A glycine in the short loop between a helix and a strand is the most distinctive residue of this site, since its missing side chain leaves the backbone open among leucines and charged neighbours. The target was a LarC family nickel insertion protein from Bacillales, and the binder was a 126-residue nanobody. All structures and outcomes here were computed rather than measured, with each effect judged by comparing the scores of predicted interfaces.

Target sequence: MNQNEVISILECQMDDMTGEALGFAMEKLLEAGALDVYHTPIYMKKSRPGVLLTTLAPKKLESTLTNILLEETTTLGVRASASTRTILERKIVTVDTPYGPIRTKQAIKDGRIIRALPEYEDVKRVAREHNLPFQKVYRAVLDTKHE

Starting nanobody: QVQLVESGGGLVQAGGSLRLSCAASGRTFNRVLMGWFRQAPGKEREIVGAIRWLAGITYYADSVRGRVTISRDYAQNTVYLQMNSLKPEDTAVYYCAAVDLRYIEFEDFEDAAFYWGQGTQVTVSS

The two are predicted to dock like this:
């Protein structure tokens, strides 16, 4: 059981970004290694509507992701705090389906796989290569034994 | 369609240095992590280190920490492994690998890597 991992929470808020610009910033943060990125509608001073952009980061990426936030958003500052998290053990395995290999993320608790979900991009690739419905390929992964 | 090609391997004396290159060719894909593994004869493949393609952040296995540096060149679609103070224990086939999945932590790299090179031999003589 993975407990007590410390992560950074990076926050900034703005009331002057377009949704497209915000989306670009979020994609760039994820590609750079953010664990997650999301925004929350808020009311800022003088009751102005805005968004709170929150980035969850590995500690070693805090500085890099802060710089991306400063460069890609209209914020003048980024707040950083620390948090612990409890996470399941995970393993990525390649499942050999009749249509090809698909990476699958397994969640593991007490040595037992409690769920397994195919990676979307792999399902999409295989479905396109074989001209099959997405769901047919997805189900092939679920019907294949893992262990 | 995507190919990773390692180069720069060879024979080197203990204490020497060597720089490996891994060039990506074919269709551009959204790299998340690129890095290096090695496999010595009769041993399991082990990670050497990785770099986040966009952010440039590097990760290293404890066994090589302080002796290797990973870097990348955007324009050439290339990742480098600079190895210094080489030991006979560093003798192995070195493989380049890449991941195109989001939300991948360094610890998941080996399991998530989808693109692999054919490998380049590094031999360190005593």
């Amino acid at each position: 059981m993975n407990q007590n991992e410390v992560i950074s929470i990076l926050e900034c808020q703005m009331d002057d970004m377009t949704g497209e610009a915000l989306g670009f910033a979020m994609e760039k943060l994820l590609e750079a290694g953010a664990l997650d990125v999301y925004h929350t509608p808020i009311y800022m001073k003088k009751s102005r509507p805005g968004v709170l952009l929150t980035t969850l980061a590995p500690k070693k990426l805090e500085s890099t992701l802060t710089n991306i936030l400063l460069e890609e958003t209209t914020t003048l500052g980024v707040r950083a705090s620390a948090s612990t998290r409890t996470i399941l053990e995970r393993k990525i395995v390649t499942v050999d389906t009749p249509y090809g290999p698909i990476r699958t993320k397994q969640a593991i608790k007490d040595g037992r796989i409690i769920r397994a979900l195919p990676e979307y991009e792999d399902v999409k690739r295989v479905a396109r290569e074989h001209n099959l419905p997405f769901q047919k390929v997805y189900r092939a992964v679920l019907d294949t034994k893992h262990e | 369609q995507v190919q990773l090609v390692e180069s720069g391997g060879g024979l080197v004396q203990a204490g020497g240095s060597l720089r490996l290159s891994c060039a990506a060719s074919g269709r551009t894909f959204n790299r998340v992590l690129m890095g290096w593994f090695r496999q010595a004869p009769g041993k399991e493949r082990e990670i050497v280190g990785a770099i986040r393609w966009l952010a440039g952040i590097t990760y290293y296995a404890d066994s090589v920490r302080g002796r290797v540096t990973i870097s990348r060149d955007y324009a050439q679609n290339t990742v480098y492994l600079q190895m210094n103070s080489l030991k006979p224990e560093d003798t192995a086939v070195y493989y380049c690998a890449a991941v195109d999945l989001r939300y991948i932590e360094f610890e998941d790299f080996e399991d998530a890597a989808f693109y692999w090179g054919q490998g380049t031999q590094v031999t360190v003589s005593s």

Numbering runs sequentially along each chain, without an antibody scheme. The starting nanobody served as the first lead, although it could not be placed reliably on the target.

The first variant, R102Y in CDR3, was superior to the start by the score. The complex now had a credible pose, with the tyrosine lying against target helix residues L30 and E31. A ring can cover a leucine and the carbon stem of a glutamate, which may have suited this patch better than a flexible arginine. This variant became the current lead.

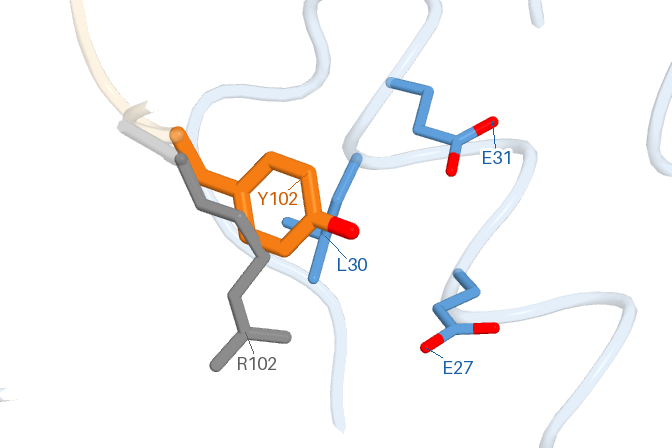
R102Y with target E27, L30 and E31, showing the old side chain in gray, the new one in orange and target residues in blue. Only one of the repeated predictions is pictured each time, with dashes for its possible hydrogen bonds; the text counts only contacts that most of the models share.

R52K, in CDR2, was expected to hurt badly. The arginine had rested on the loop glycine, target G33, whereas the lysine variant had no dependable pose. Both residues are positive, so the broad, flat end of arginine probably mattered more than its charge. R52 stayed.

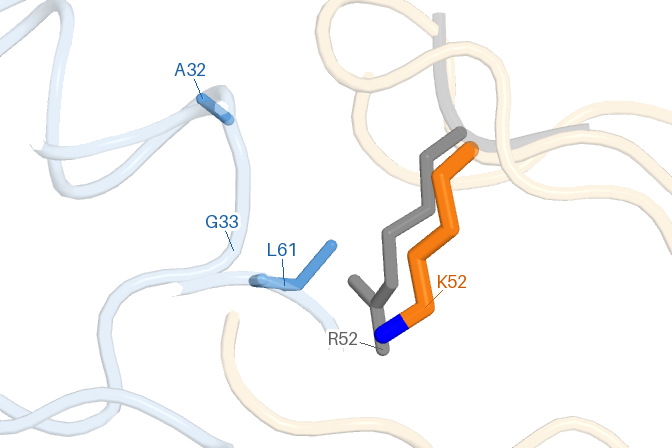
R52K beside target A32, G33 and L61.

With A112L in CDR3, predicted binding was much weaker. The alanine had used its backbone to hydrogen-bond to target R103, and with leucine the nanobody could no longer be placed confidently. Leucine offers the same backbone groups, so that contact alone did not explain the loss. The current lead was unchanged.

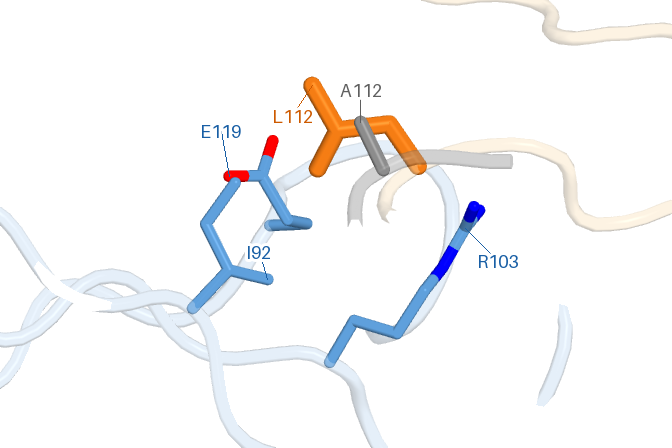
A112L with target I92, R103 and E119.

R52Y came out about level with the current lead. Tyrosine kept the contact with target G33 and also reached L61, while binder E105 settled against target L35. The position evidently did not need a positive charge, but the added contacts brought no clear gain, and the replacement was not kept.

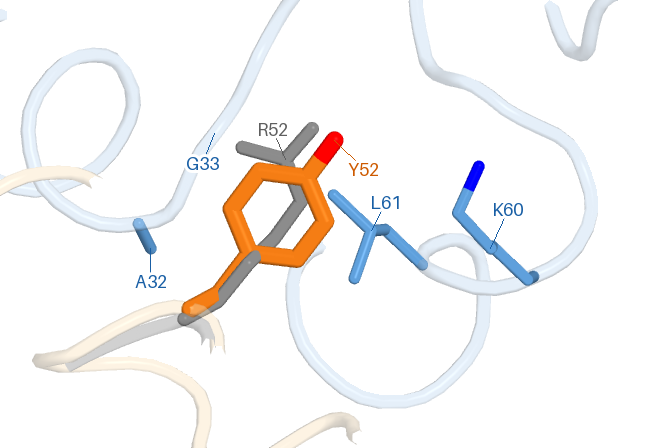
R52Y among target A32, G33, K60 and L61.

The CDR3 replacement A113I was far inferior by the score. Alanine had only grazed target R103, and isoleucine left the pose uncertain. So slight a contact explained little, though a bulky, branched side chain might have disturbed the loop's own shape. Alanine was retained.

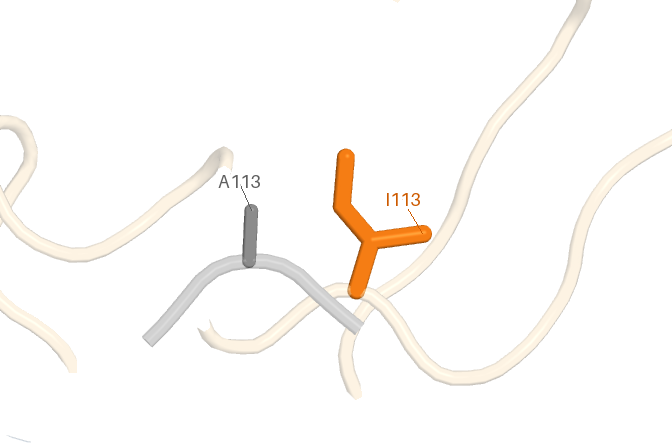
A113I, with no target residue near enough to be drawn.

The next variant combined R52L, Y102R, E105I and D108K, and its predicted binding was much weaker, with no trustworthy pose. In the current lead, binder E105 formed salt bridges with target R85 and R90 despite sitting near the like-charged E5. Binder D108 also paired with target R90 and leaned on I92.

The variant removed both acids and put a lysine where it could repel target R90. It also gave up the tyrosine on target L30 and E31 and changed the residue over G33. Any of these could have contributed, and the set was discarded.

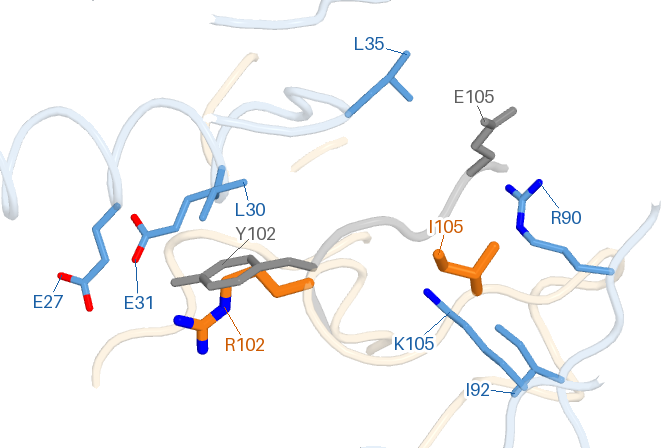
E105I and Y102R, with the variant laid onto the earlier design's pose, near target residues including L30, E31, L35 and R90.

L101R in CDR3 was expected to hurt severely. Leucine had nestled against target R103, E119 and E121, and the arginine variant found no convincing placement. Those glutamates might look inviting for a positive residue, but charged side chains also have greasy stems. Leucine probably used that surface, while arginine would have brought its charge close to target R103. L101 stayed.

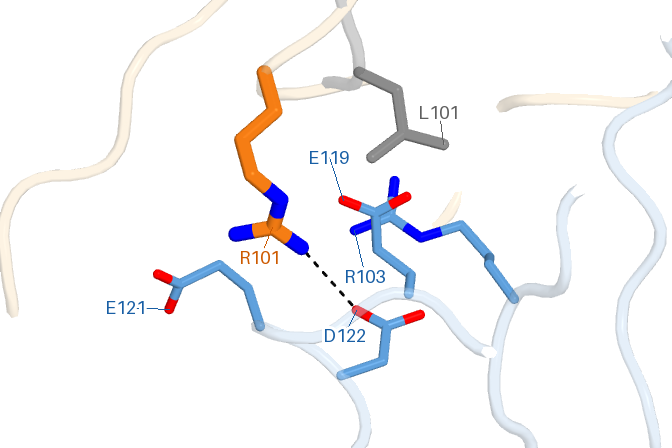
L101R with target R103, E119, E121 and D122.

R52F gave stronger predicted binding and was carried forward. Where arginine had touched target G33, phenylalanine covered both G33 and L61. More of CDR2 engaged as well, as binder I57 and Y59 lay against target K60 and the backbone of T58 hydrogen-bonded to it.

A flat face over the glycine would fit the single replacements here, since arginine, tyrosine and phenylalanine have one and lysine does not. Tyrosine had reached the same target residues without a gain, perhaps because its hydroxyl was awkward to accommodate.

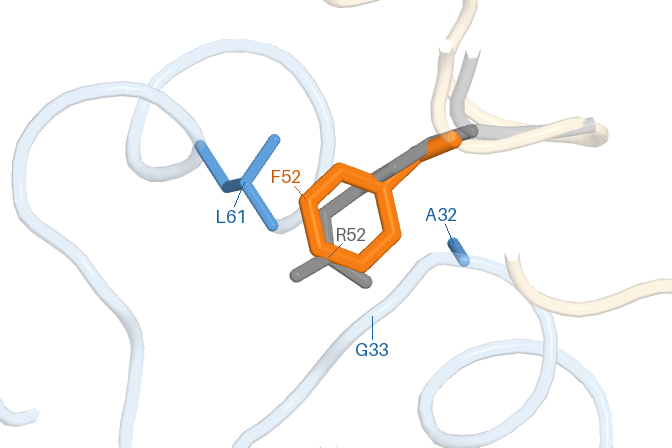
R52F beside target A32, G33 and L61.

E105D, in CDR3, was inferior by the score. Glutamate had bridged to target R85 and R90 and touched L35. Aspartate kept the R90 salt bridge but lost R85 and L35, while remaining near the negative E5. Binder D111 also lost its hydrogen bond to the backbone of target I92. The charge was identical, so the shorter reach was the likely problem, and glutamate was kept.

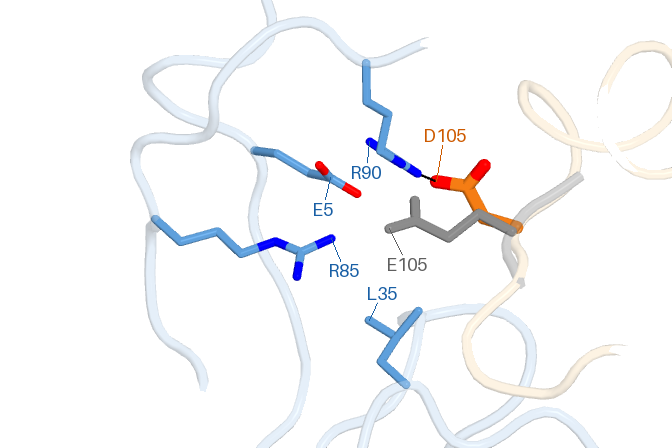
E105D with target E5, L35, R85 and R90.

Y103R, in the binder's CDR3, was expected to help. Tyrosine had lain against target L30, L35 and D36. Arginine preserved the leucine contacts and made a salt bridge with D36, so its carbon stem and charged tip seemed well matched to a greasy patch with an acid at its edge. Next door, binder Y102 gained contact with target E27 and hydrogen bonds to E27 and E31. This became the current lead.

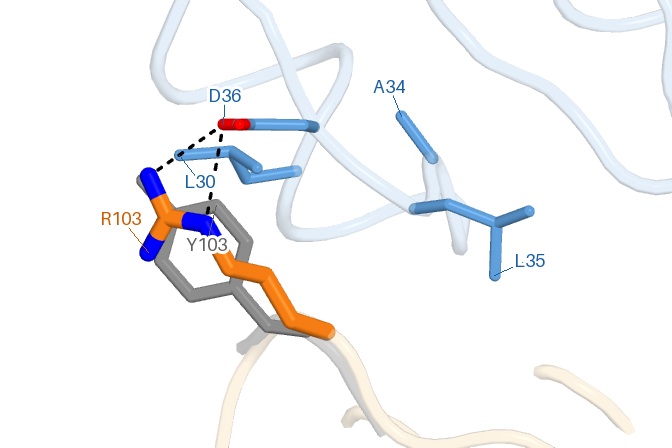
Binder Y103R with target L30, A34, L35 and D36.

Together, A55W, Y59Q, L101N and E105Y were far inferior by the score, and no reliable pose emerged. In CDR2, A55 had fitted against target A32 and T64, and Y59 against K60. In CDR3, L101 had contacted target R103 and E119, while E105 paired with R85 and R90. Crowding by tryptophan, loss of nonpolar surface and loss of the salt bridges were all plausible causes that could not be separated. None of the replacements was kept.

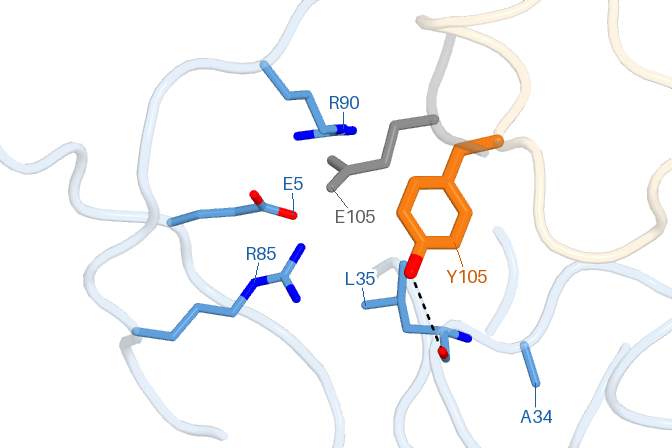
E105Y with target E5, A34, L35, R85 and R90.

For the variant carrying F29L, V32I, Y102S and R103Y, predicted binding was much weaker, and the nanobody adopted a different pose. In CDR1, position 29 had no lasting target contact before or after, and position 32 lost a faint touch on target E31. Serine at 102 kept none of the tyrosine's contacts with target E27, L30 and E31.

Binder residue 103 left target L30, L35 and D36 for I92, K105 and E119, with a backbone hydrogen bond to K105. Earlier leads had held Y103 on the original patch, which cast suspicion on Y102S without isolating it. The current lead stood.

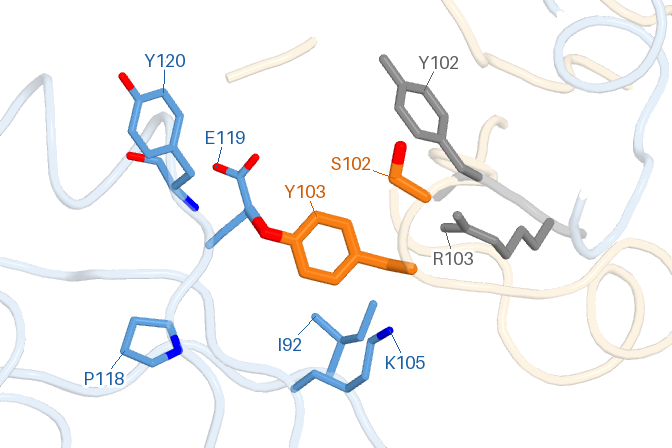
Binder R103Y and Y102S, with the old binder laid onto the new pose, near target I92, K105, P118, E119 and Y120.

The combination of R31I, L54K, I57N and A112L was superior by the score and became the current lead. Binder position 31 made no persistent contact in either form. L54 had touched target K28, E31 and A32, whereas lysine touched only E31. Position 57 moved from target K60 and L61 to A32 and T64, where asparagine hydrogen-bonded to the A32 backbone. L112 kept the backbone bond to target R103 and added nonpolar contact with I92.

Elsewhere, binder F52, A55 and L101 gained contacts with target A32, E31 and E121, respectively. Binder A55 left target T64, and the hydrogen bonds from T58 to target K60 and from Y102 to target E27 disappeared. No single replacement could be credited. Since A112L alone had been far inferior in an earlier lead, its effect apparently depended on the surrounding sequence.

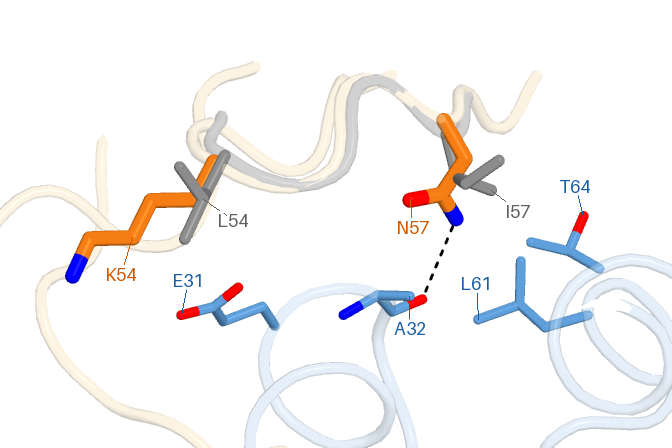
I57N and L54K, with the old binder laid onto the new pose, near target E31, A32, L61 and T64.

K54R in CDR2 left predicted binding essentially unchanged. Arginine stayed against target E31 and added a salt bridge to it. Surface ion pairs often barely repay the cost of shedding water, which may have been the case here. Lysine was retained.

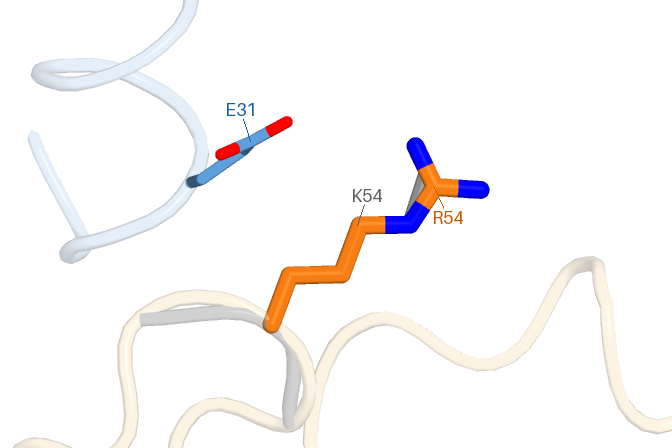
K54R beside target E31.

The CDR3 set Y102S, D108F, D111S and L112V was expected to hurt greatly, and the pose shifted. Residue 102 left target L30 and E31 and merely brushed E119. F108 lay against target I87 and R90 but could not replace the aspartate's salt bridge. Residues 111 and 112 both slid from target I92 toward R90, the serine only just reaching it, and the backbone bond to target R103 was lost.

Binder L101 traded target R103 and E121 for I92, binder R103 lost target L30, and binder R27 came near the like-charged target R125. Binder E105 gained a salt bridge to target R90, evidently too little to compensate. The damage could not be assigned to one replacement, and the set was dropped.

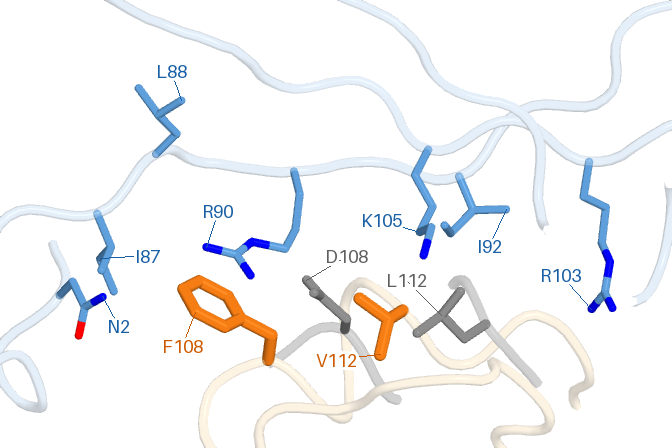
D108F and L112V near target residues including I87, R90, I92 and R103.

The best design overall therefore carried R31I, R52F, L54K, I57N, R102Y, Y103R and A112L. It was far superior to the start by the score and had a confidently predicted interface.

Final nanobody: QVQLVESGGGLVQAGGSLRLSCAASGRTFNIVLMGWFRQAPGKEREIVGAIFWKAGNTYYADSVRGRVTISRDYAQNTVYLQMNSLKPEDTAVYYCAAVDLYRIEFEDFEDLAFYWGQGTQVTVSS

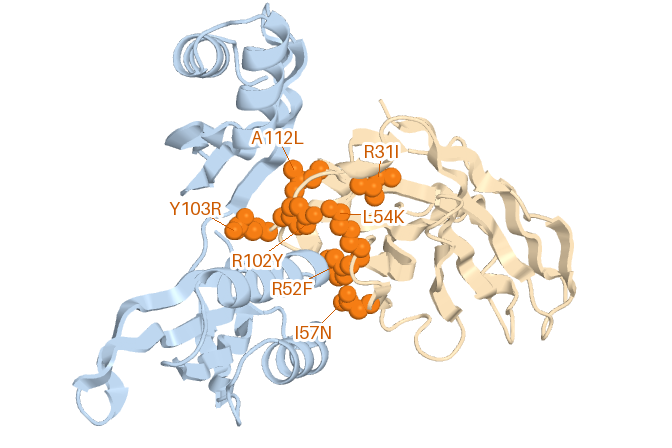
The whole final complex, with the target in pale blue, the binder in pale orange and side chains that differ from the start as orange spheres.

For this target, the predictions favored aromatic rings around the helix end and glycine loop: binder F52 over target A32, G33 and L61, and Y102 on L30 and E31. Beside them they favored arginine at binder 103, spanning target L30, L35 and D36. Facing the target's strand arginines, they favored the longer acid, glutamate, at binder 105, and at 101 they preferred leucine to arginine despite the charged surroundings. Single replacements supported each of these choices.

Other parts of the modelled interface were less directly tested. Binder D100, D108 and framework D62 paired with target R103, R90 and K60, respectively. Binder N57 bonded to the backbone of target A32, L112 covered I92, and F114 rested on R103 and D122.

The predictions argued against lysine at binder 52, arginine at 101 or 102, aspartate at 105 and isoleucine at 113, and against combinations that stripped out Y102 or the CDR3 acids. Leucine at 112 was favored only alongside other changes, and an extra contact or salt bridge did not by itself guarantee stronger predicted binding.